The starting design is a helical minibinder of 94 residues that lays its third helix across strands and helices of a eukaryotic GTP cyclohydrolase 1, with its fourth and fifth helices adding to the interface. All structures and binding effects described here are computed, and none has been measured in a laboratory.

Target sequence: MAGSYRMLLGSLGESPDRQGLLKTPERAAKAMLFFTKGYDQSLEEVLNDAIFDEDHDEMVVVKDIEMFSMCEHHLVPFYGKVSIGYLPTKKILGLSKLARIVEIYSRRLQVQERLTKQIAMAVTKAVQPAGVAVVIEGVHMCMVMRGVQKINSKTVTSTMLGVFRDDPKTREEFLNLVNSN

Starting binder sequence: GLEEIRETAEQLQQAIENGDEDEIRRLLDELRRLLDEDEDNSDIMVILRAYWMIARQMFENGFSPDDLRYAGGRLLGAVQNPEAAIEAVRRIVQ

This is the structural model for those sequences.
């Protein structure tokens, strides 16, 4: 990977051998491997011992989970907030594990819509809830690069499964909680 | 504003150079507050927030002082010369 970053510096018109850039390829490779380490993580290992059998039927909502990911189109960051709601049946997740699920899928080359769906499907697989809702508000560095108008610099995606898809009252309750300050 | 962000980023670089982890953490938290107060998603603010998140995650995950100096240097460089930082990002995607 470091060799590829060295070639990239040359292609940008920089000298890879100048003093200020001598370590840049190695540092860039190390950072990229860190921000893509989600490919090497499994959902099962992350969730280990964090799924509980509880007779709990009220909606669980965790809002504003920090997200940082890499756009697969240009290999530059997009970042923002993930809000997750689910309606338990017999199992609940430890609250810190929702953030870990976001991290696994965010630390990949991503598209925001796919990230949103993958998180929802991961929660569904983990605890088989009556439904899941995931909303992501993202800001994309590639909008800077493409000269995109700044009128709407936030991109919002959602995935609604089960009762969140089928029952407007459940969906509205979730959105009200997410949008409350 | 940008002047406060620049001053805090300069202090962050000094704290990294000194290896003062408590000061690094305090200054990263201060930068978060300054960046969050500006609700503007202008090109430079998008870049600064991304570089801040990279630096913070590297610090929290125990990256070496040289790696932190590199990340902090990218952040400081962007706030010192916003137009150059914006142009550099644009060249990467073209």

Along binder helix 3, V46, A50, M53 and I54 cover a largely hydrophobic target surface that includes F35, F68, P77, Y79 and M141. Binder N61 and F63 meet target F34, while V89 and V93 in helix 5 reach target M141, M145 and H74. Salt bridges link binder R56 to target E66 and binder D67 to target K30. Each variant is compared with the parent sequence, meaning the best design so far.

Problem: Can we make I54->M without expecting to lose binding?

Solution: Yes, binding is predicted to improve. In helix 3, methionine lies against target F35 and F68, as isoleucine does. Nearby, binder M58 gains target A31 and F34, and binder I47 takes over from V46 on target M141. A flexible, unbranched side chain may fit the aromatic rings in a way that lets its neighbours settle. M54 joins the parent sequence.

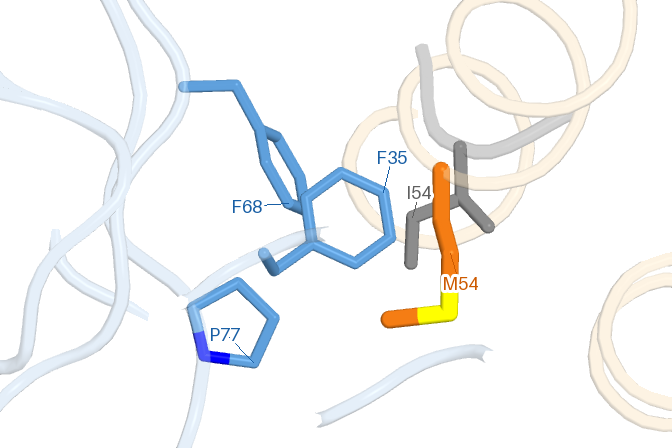
I54->M beside target F35, F68 and P77, with the old side chain gray, the new one orange and target residues blue. In every panel, a dashed line is a polar contact in that particular model; some don't hold up in repeat predictions, and the text doesn't count them.

Problem: Is the M53->V variant predicted to bind worse than the parent sequence?

Solution: Yes, worse. From helix 3, M53 spans target E66, F68 and Y79, but the shorter valine falls short of Y79. The binder shifts, its A50 leaving target P77 and its M58 leaving target F34. Lost reach is a likely cause, and valine also suits a helix less well. M53 stays.

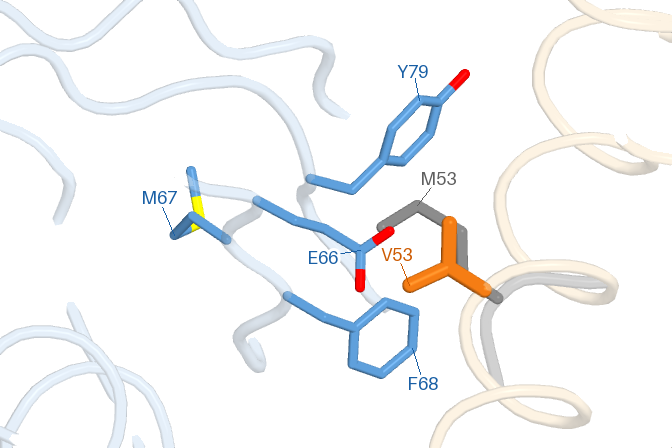
M53->V with target E66, M67, F68 and Y79.

Problem: For binding to the target, is M54->A an upgrade or a downgrade?

Solution: A large predicted downgrade. Alanine still touches target F35 and F68, but a methyl group can cover much less of their rings, and binder I47 loses target M141. Taken with the isoleucine result, this suggests that position 54 needs both hydrophobic volume and an adaptable shape. Methionine is retained.

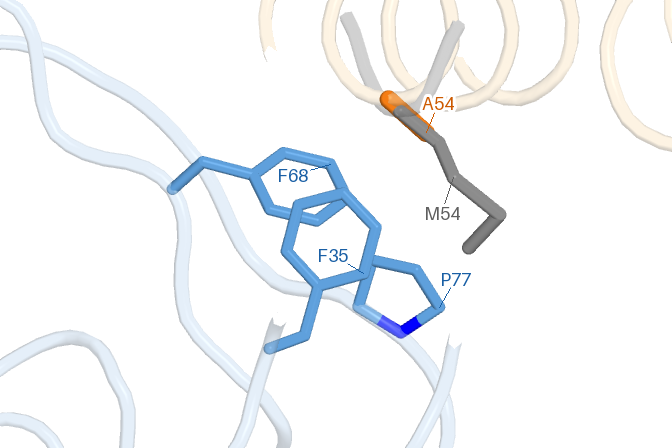
M54->A with target F35, F68 and P77.

Problem: Evaluate the effect of F63->E on affinity for the target.

Solution: Predicted affinity falls sharply. In the loop after helix 3, F63 rests against target K30 and F34. The variant cannot be placed reliably on the target, so its contacts are unknown. Glutamate might seem a good partner for lysine, but it removes a ring that probably shields F34 and the lysine's hydrocarbon stem. The parent sequence keeps F63.

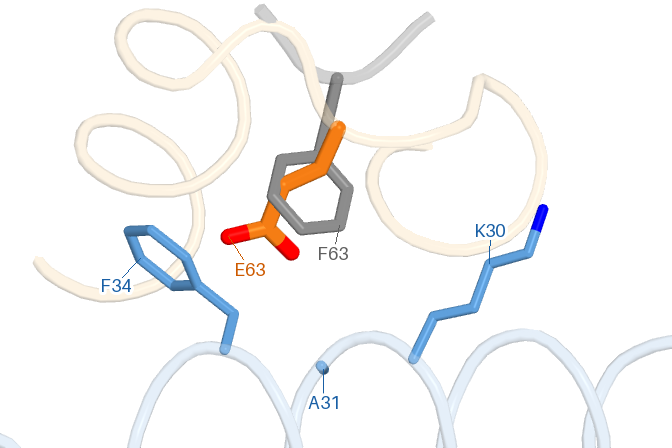
F63->E overlaid on the parent's pose, with target K30, A31 and F34.

Problem: Can we introduce N61->W and expect to keep binding?

Solution: No, computed binding drops steeply. N61, at the end of helix 3, touches target F34. Although an aromatic partner for F34 sounds attractive, no trustworthy arrangement of the complex emerges with tryptophan. The large ring may simply lack room, though there are no contacts to confirm that. N61 remains.

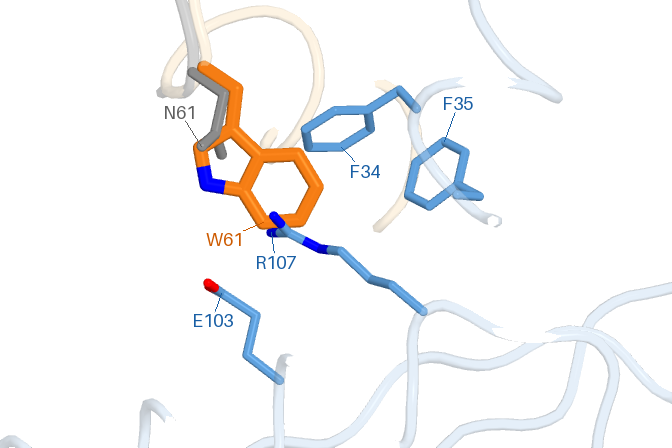
N61->W overlaid on the parent's pose, with target F34, F35, E103 and R107.

Problem: Is V89->M expected to bind less well than the parent sequence?

Solution: Yes, the prediction is worse. In the parent, V89 of helix 5 contacts target M141, and methionine extends this to V76 and M145. However, binder I92 loses target V76, and binder F63 loses target K30. The longer chain may gain its contacts at the expense of existing packing, and it is not carried forward.

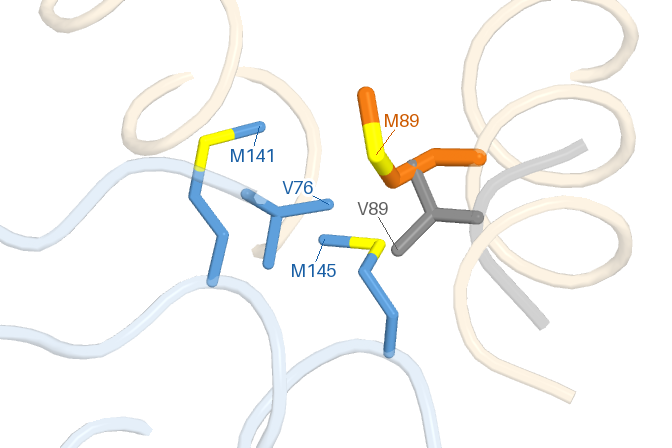
V89->M with target V76, M141 and M145.

Problem: Is V93->M an upgrade or a downgrade for binding?

Solution: A downgrade, and by prediction a large one. Further along helix 5, V93 sits against target H74 and C142. Methionine keeps H74 but trades C142 for V76 and M145, and binder I92 again loses target V76. A compact side chain seems to fit this spot better, so V93 stays.

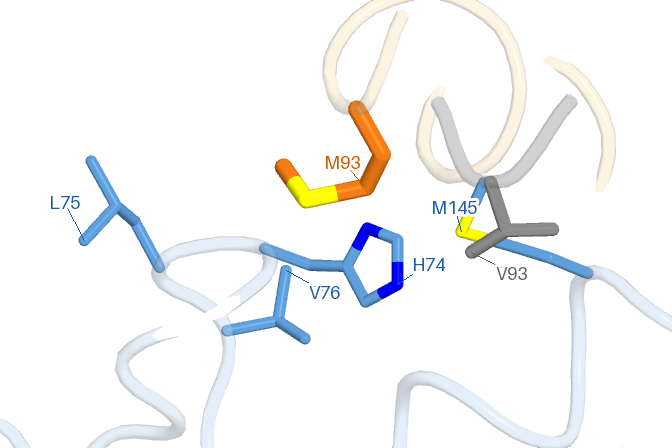
V93->M with target H74, L75, V76 and M145, the old binder overlaid on the new pose.

Problem: Evaluate what A50->H does to affinity.

Solution: Modelled affinity decreases greatly. A50, in the middle of helix 3, faces target P77 and Y79. Histidine keeps both, reaches target V139, H140 and M141, and hydrogen bonds to the backbone of V139 and M141. Yet the binder moves, and its V46, I47 and M58 lose target V139, M141 and F34, respectively. The ring probably acts as a wedge under the helix, at a cost the hydrogen bonds cannot repay. Alanine is kept.

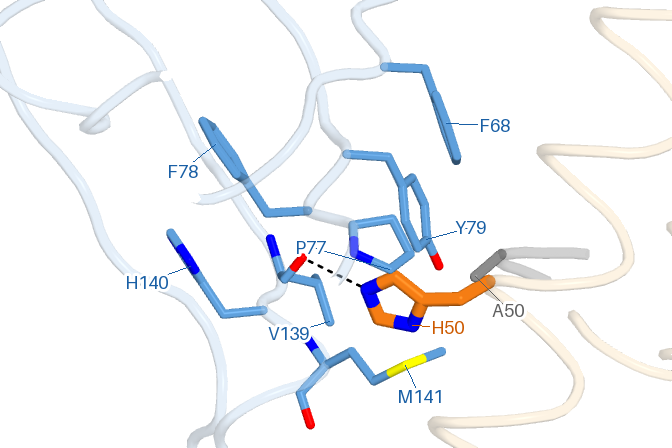
A50->H with target residues including P77, Y79, V139, H140 and M141.

Problem: Can we make D43->P without a predicted loss of binding?

Solution: Yes, binding is expected to improve. Near the start of helix 3, both residues lie against target V144 and M145. With proline the binder shifts: its N41 meets target V139, its V46 regains target M141, and its R90 hydrogen bonds to the backbone of target M145. Proline is often tolerated in a helix's first turn, and its nonpolar ring plausibly suits these hydrophobic partners better than a carboxylate. P43 joins M54 in the parent sequence.

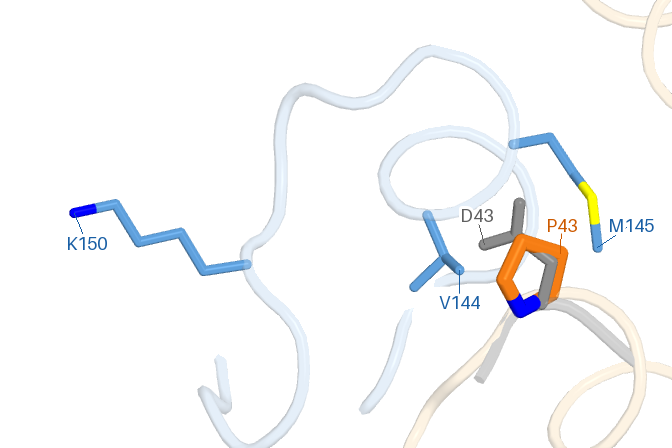
D43->P with target V144, M145 and K150.

Problem: Is the D40->S variant modelled as binding worse than the parent sequence?

Solution: No, they are comparable. In the loop before helix 3, D40 only grazes target N152, and serine brushes I151 and N152. Binder N41 gains packing and backbone hydrogen bonding with target I151, with no clear predicted benefit. This edge of the interface may matter little, and the change is not adopted.

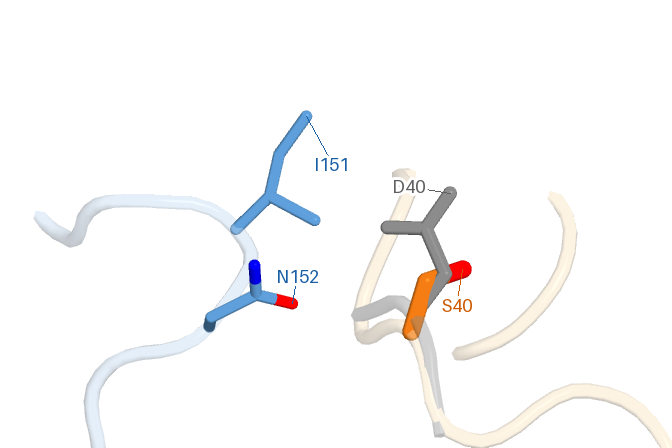
D40->S with target I151 and N152.

Problem: Does R69->Q upgrade or downgrade binding?

Solution: Neither; the prediction is a sideways move. R69 in helix 4 lies against target R27, bringing like charges together. Glutamine keeps the contact and removes the binder's charge. Perhaps water already screens the repulsion, leaving little to gain. The parent sequence retains R69.

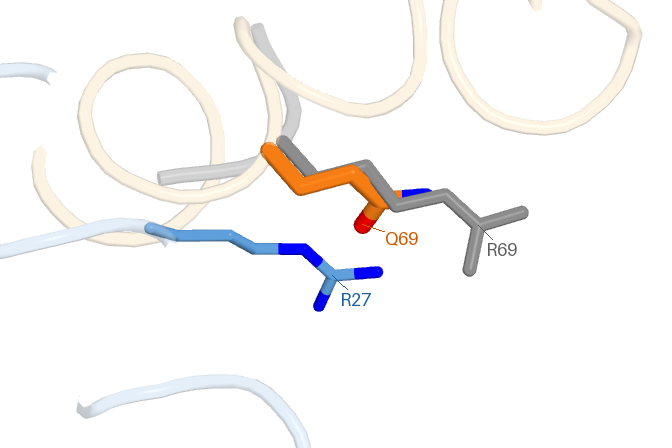
R69->Q with target R27.

Problem: Assess the effect of A71->P on affinity.

Solution: Computed affinity increases. Neither residue at this helix 4 position makes a steady contact with the target. Elsewhere, binder D40 gains target I151, binder A50 loses target Y79, and binder V93 loses a backbone hydrogen bond to target H74. These contacts do not explain the gain, though proline might subtly reshape the helix. P71 is carried forward with P43 and M54.

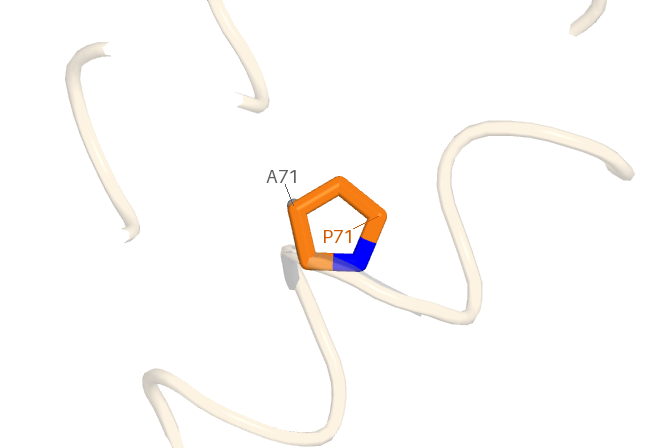
A71->P, with no target residue near enough to be drawn.

Problem: Can we use V89->I and expect binding to survive?

Solution: Yes, predicted binding holds steady. V89 now touches target M141 and M145, and isoleucine does the same, with no contacts altered elsewhere. Set beside methionine, this suggests that the site accepts a little extra bulk if the side chain stays compact and branched. With no clear gain, valine stays.

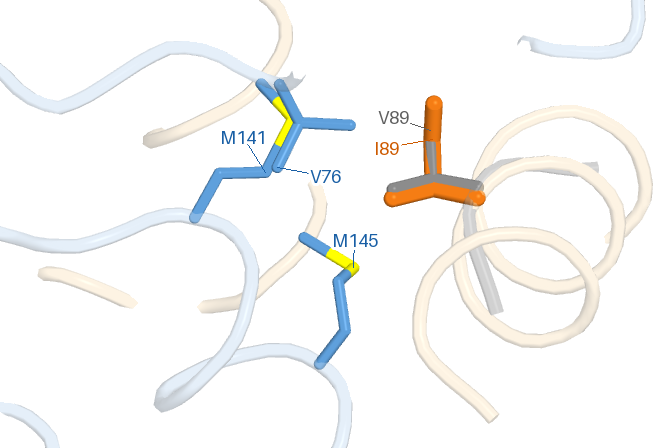
V89->I with target V76, M141 and M145.

Problem: Is A50->L predicted to bind worse than the parent sequence?

Solution: Yes, far worse. Alanine now touches only target P77, whereas leucine also meets F68, F78, Y79 and M141. Meanwhile binder Q57 loses its hydrogen bond to target E66, and binder R90 lets go of target M145. Since polar histidine and nonpolar leucine both fare badly, size is the likely difficulty. A50 is retained.

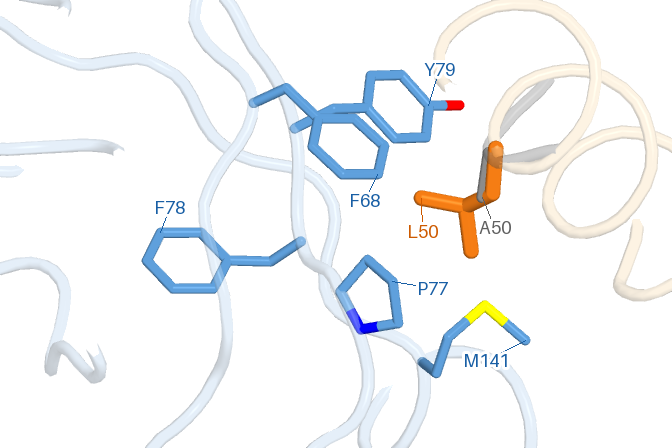
A50->L with target F68, P77, F78, Y79 and M141.

Problem: Is R49->M a step up or a step down in binding?

Solution: Neither, as modelled. Both side chains reach from helix 3 to target Y79, suggesting that arginine's hydrocarbon stem supplies the contact and its charge is dispensable. Binder R56 and Q57 lose their polar links to target E66 without an evident net cost. R49 stays.

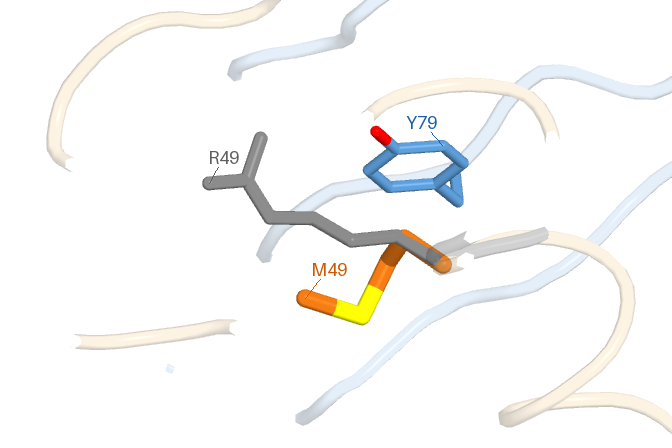
R49->M with target Y79.

Problem: Evaluate how M58->Y affects affinity for the target.

Solution: Predicted affinity decreases. M58 in helix 3 nestles against target A31, F34 and F35, and tyrosine keeps the phenylalanines but loses A31. Binder D66 also loses its salt bridge and hydrogen bond to target R27, and binder Q57 its hydrogen bond to target E66. A rigid ring probably follows this surface less closely than methionine, which is kept.

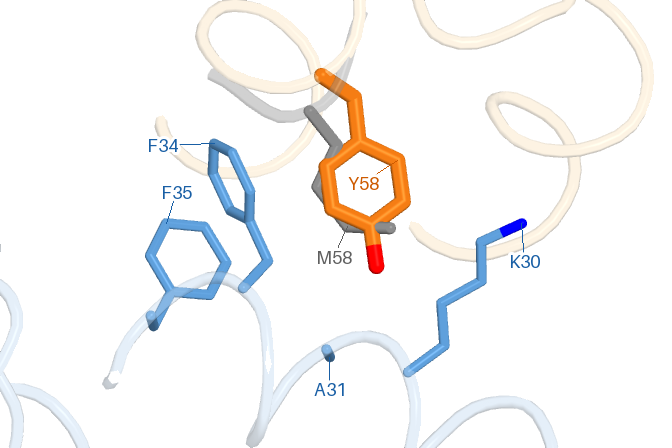
M58->Y with target K30, A31, F34 and F35.

The best design overall is D43->P/I54->M/A71->P, which is predicted to bind far better than the start and has a confidently modelled interface.

Final binder sequence: GLEEIRETAEQLQQAIENGDEDEIRRLLDELRRLLDEDEDNSPIMVILRAYWMMARQMFENGFSPDDLRYPGGRLLGAVQNPEAAIEAVRRIVQ

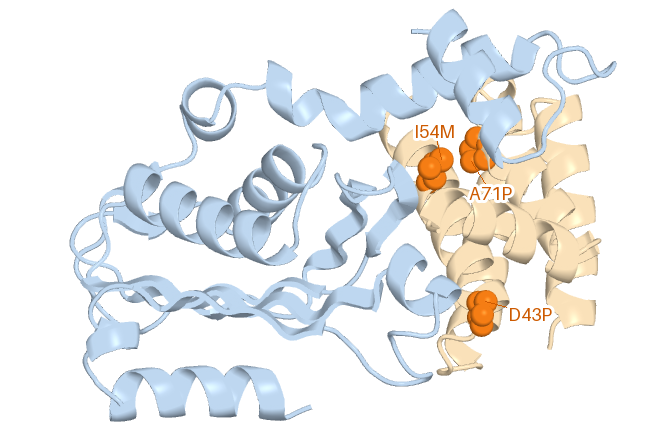
The final complex, with the target pale blue, the binder pale orange and the side chains of D43->P/I54->M/A71->P as orange spheres.

What, then, does this target want from a binder? The predictions favor flexible hydrophobic side chains on helix 3, with methionines at 53, 54 and 58 covering target F34, F35, F68 and Y79, and a small alanine at 50 against target P77. They favor keeping binder N61 and F63 beside target F34, and compact branched residues on helix 5: valine or isoleucine at 89 and valine at 93. Proline is preferred at binder position 43, against target V144 and M145, and at 71 for reasons that remain unclear. Binder positions 40, 49 and 69 tolerate the changes tried.

The predictions argue against shortening binder residues 53 or 54, enlarging 50, placing a large ring at 58 or 61, putting glutamate at 63, or extending 89 or 93 to methionine. On this surface, a side chain that touches more of the target often lowers predicted binding, apparently because it unseats other parts of the interface.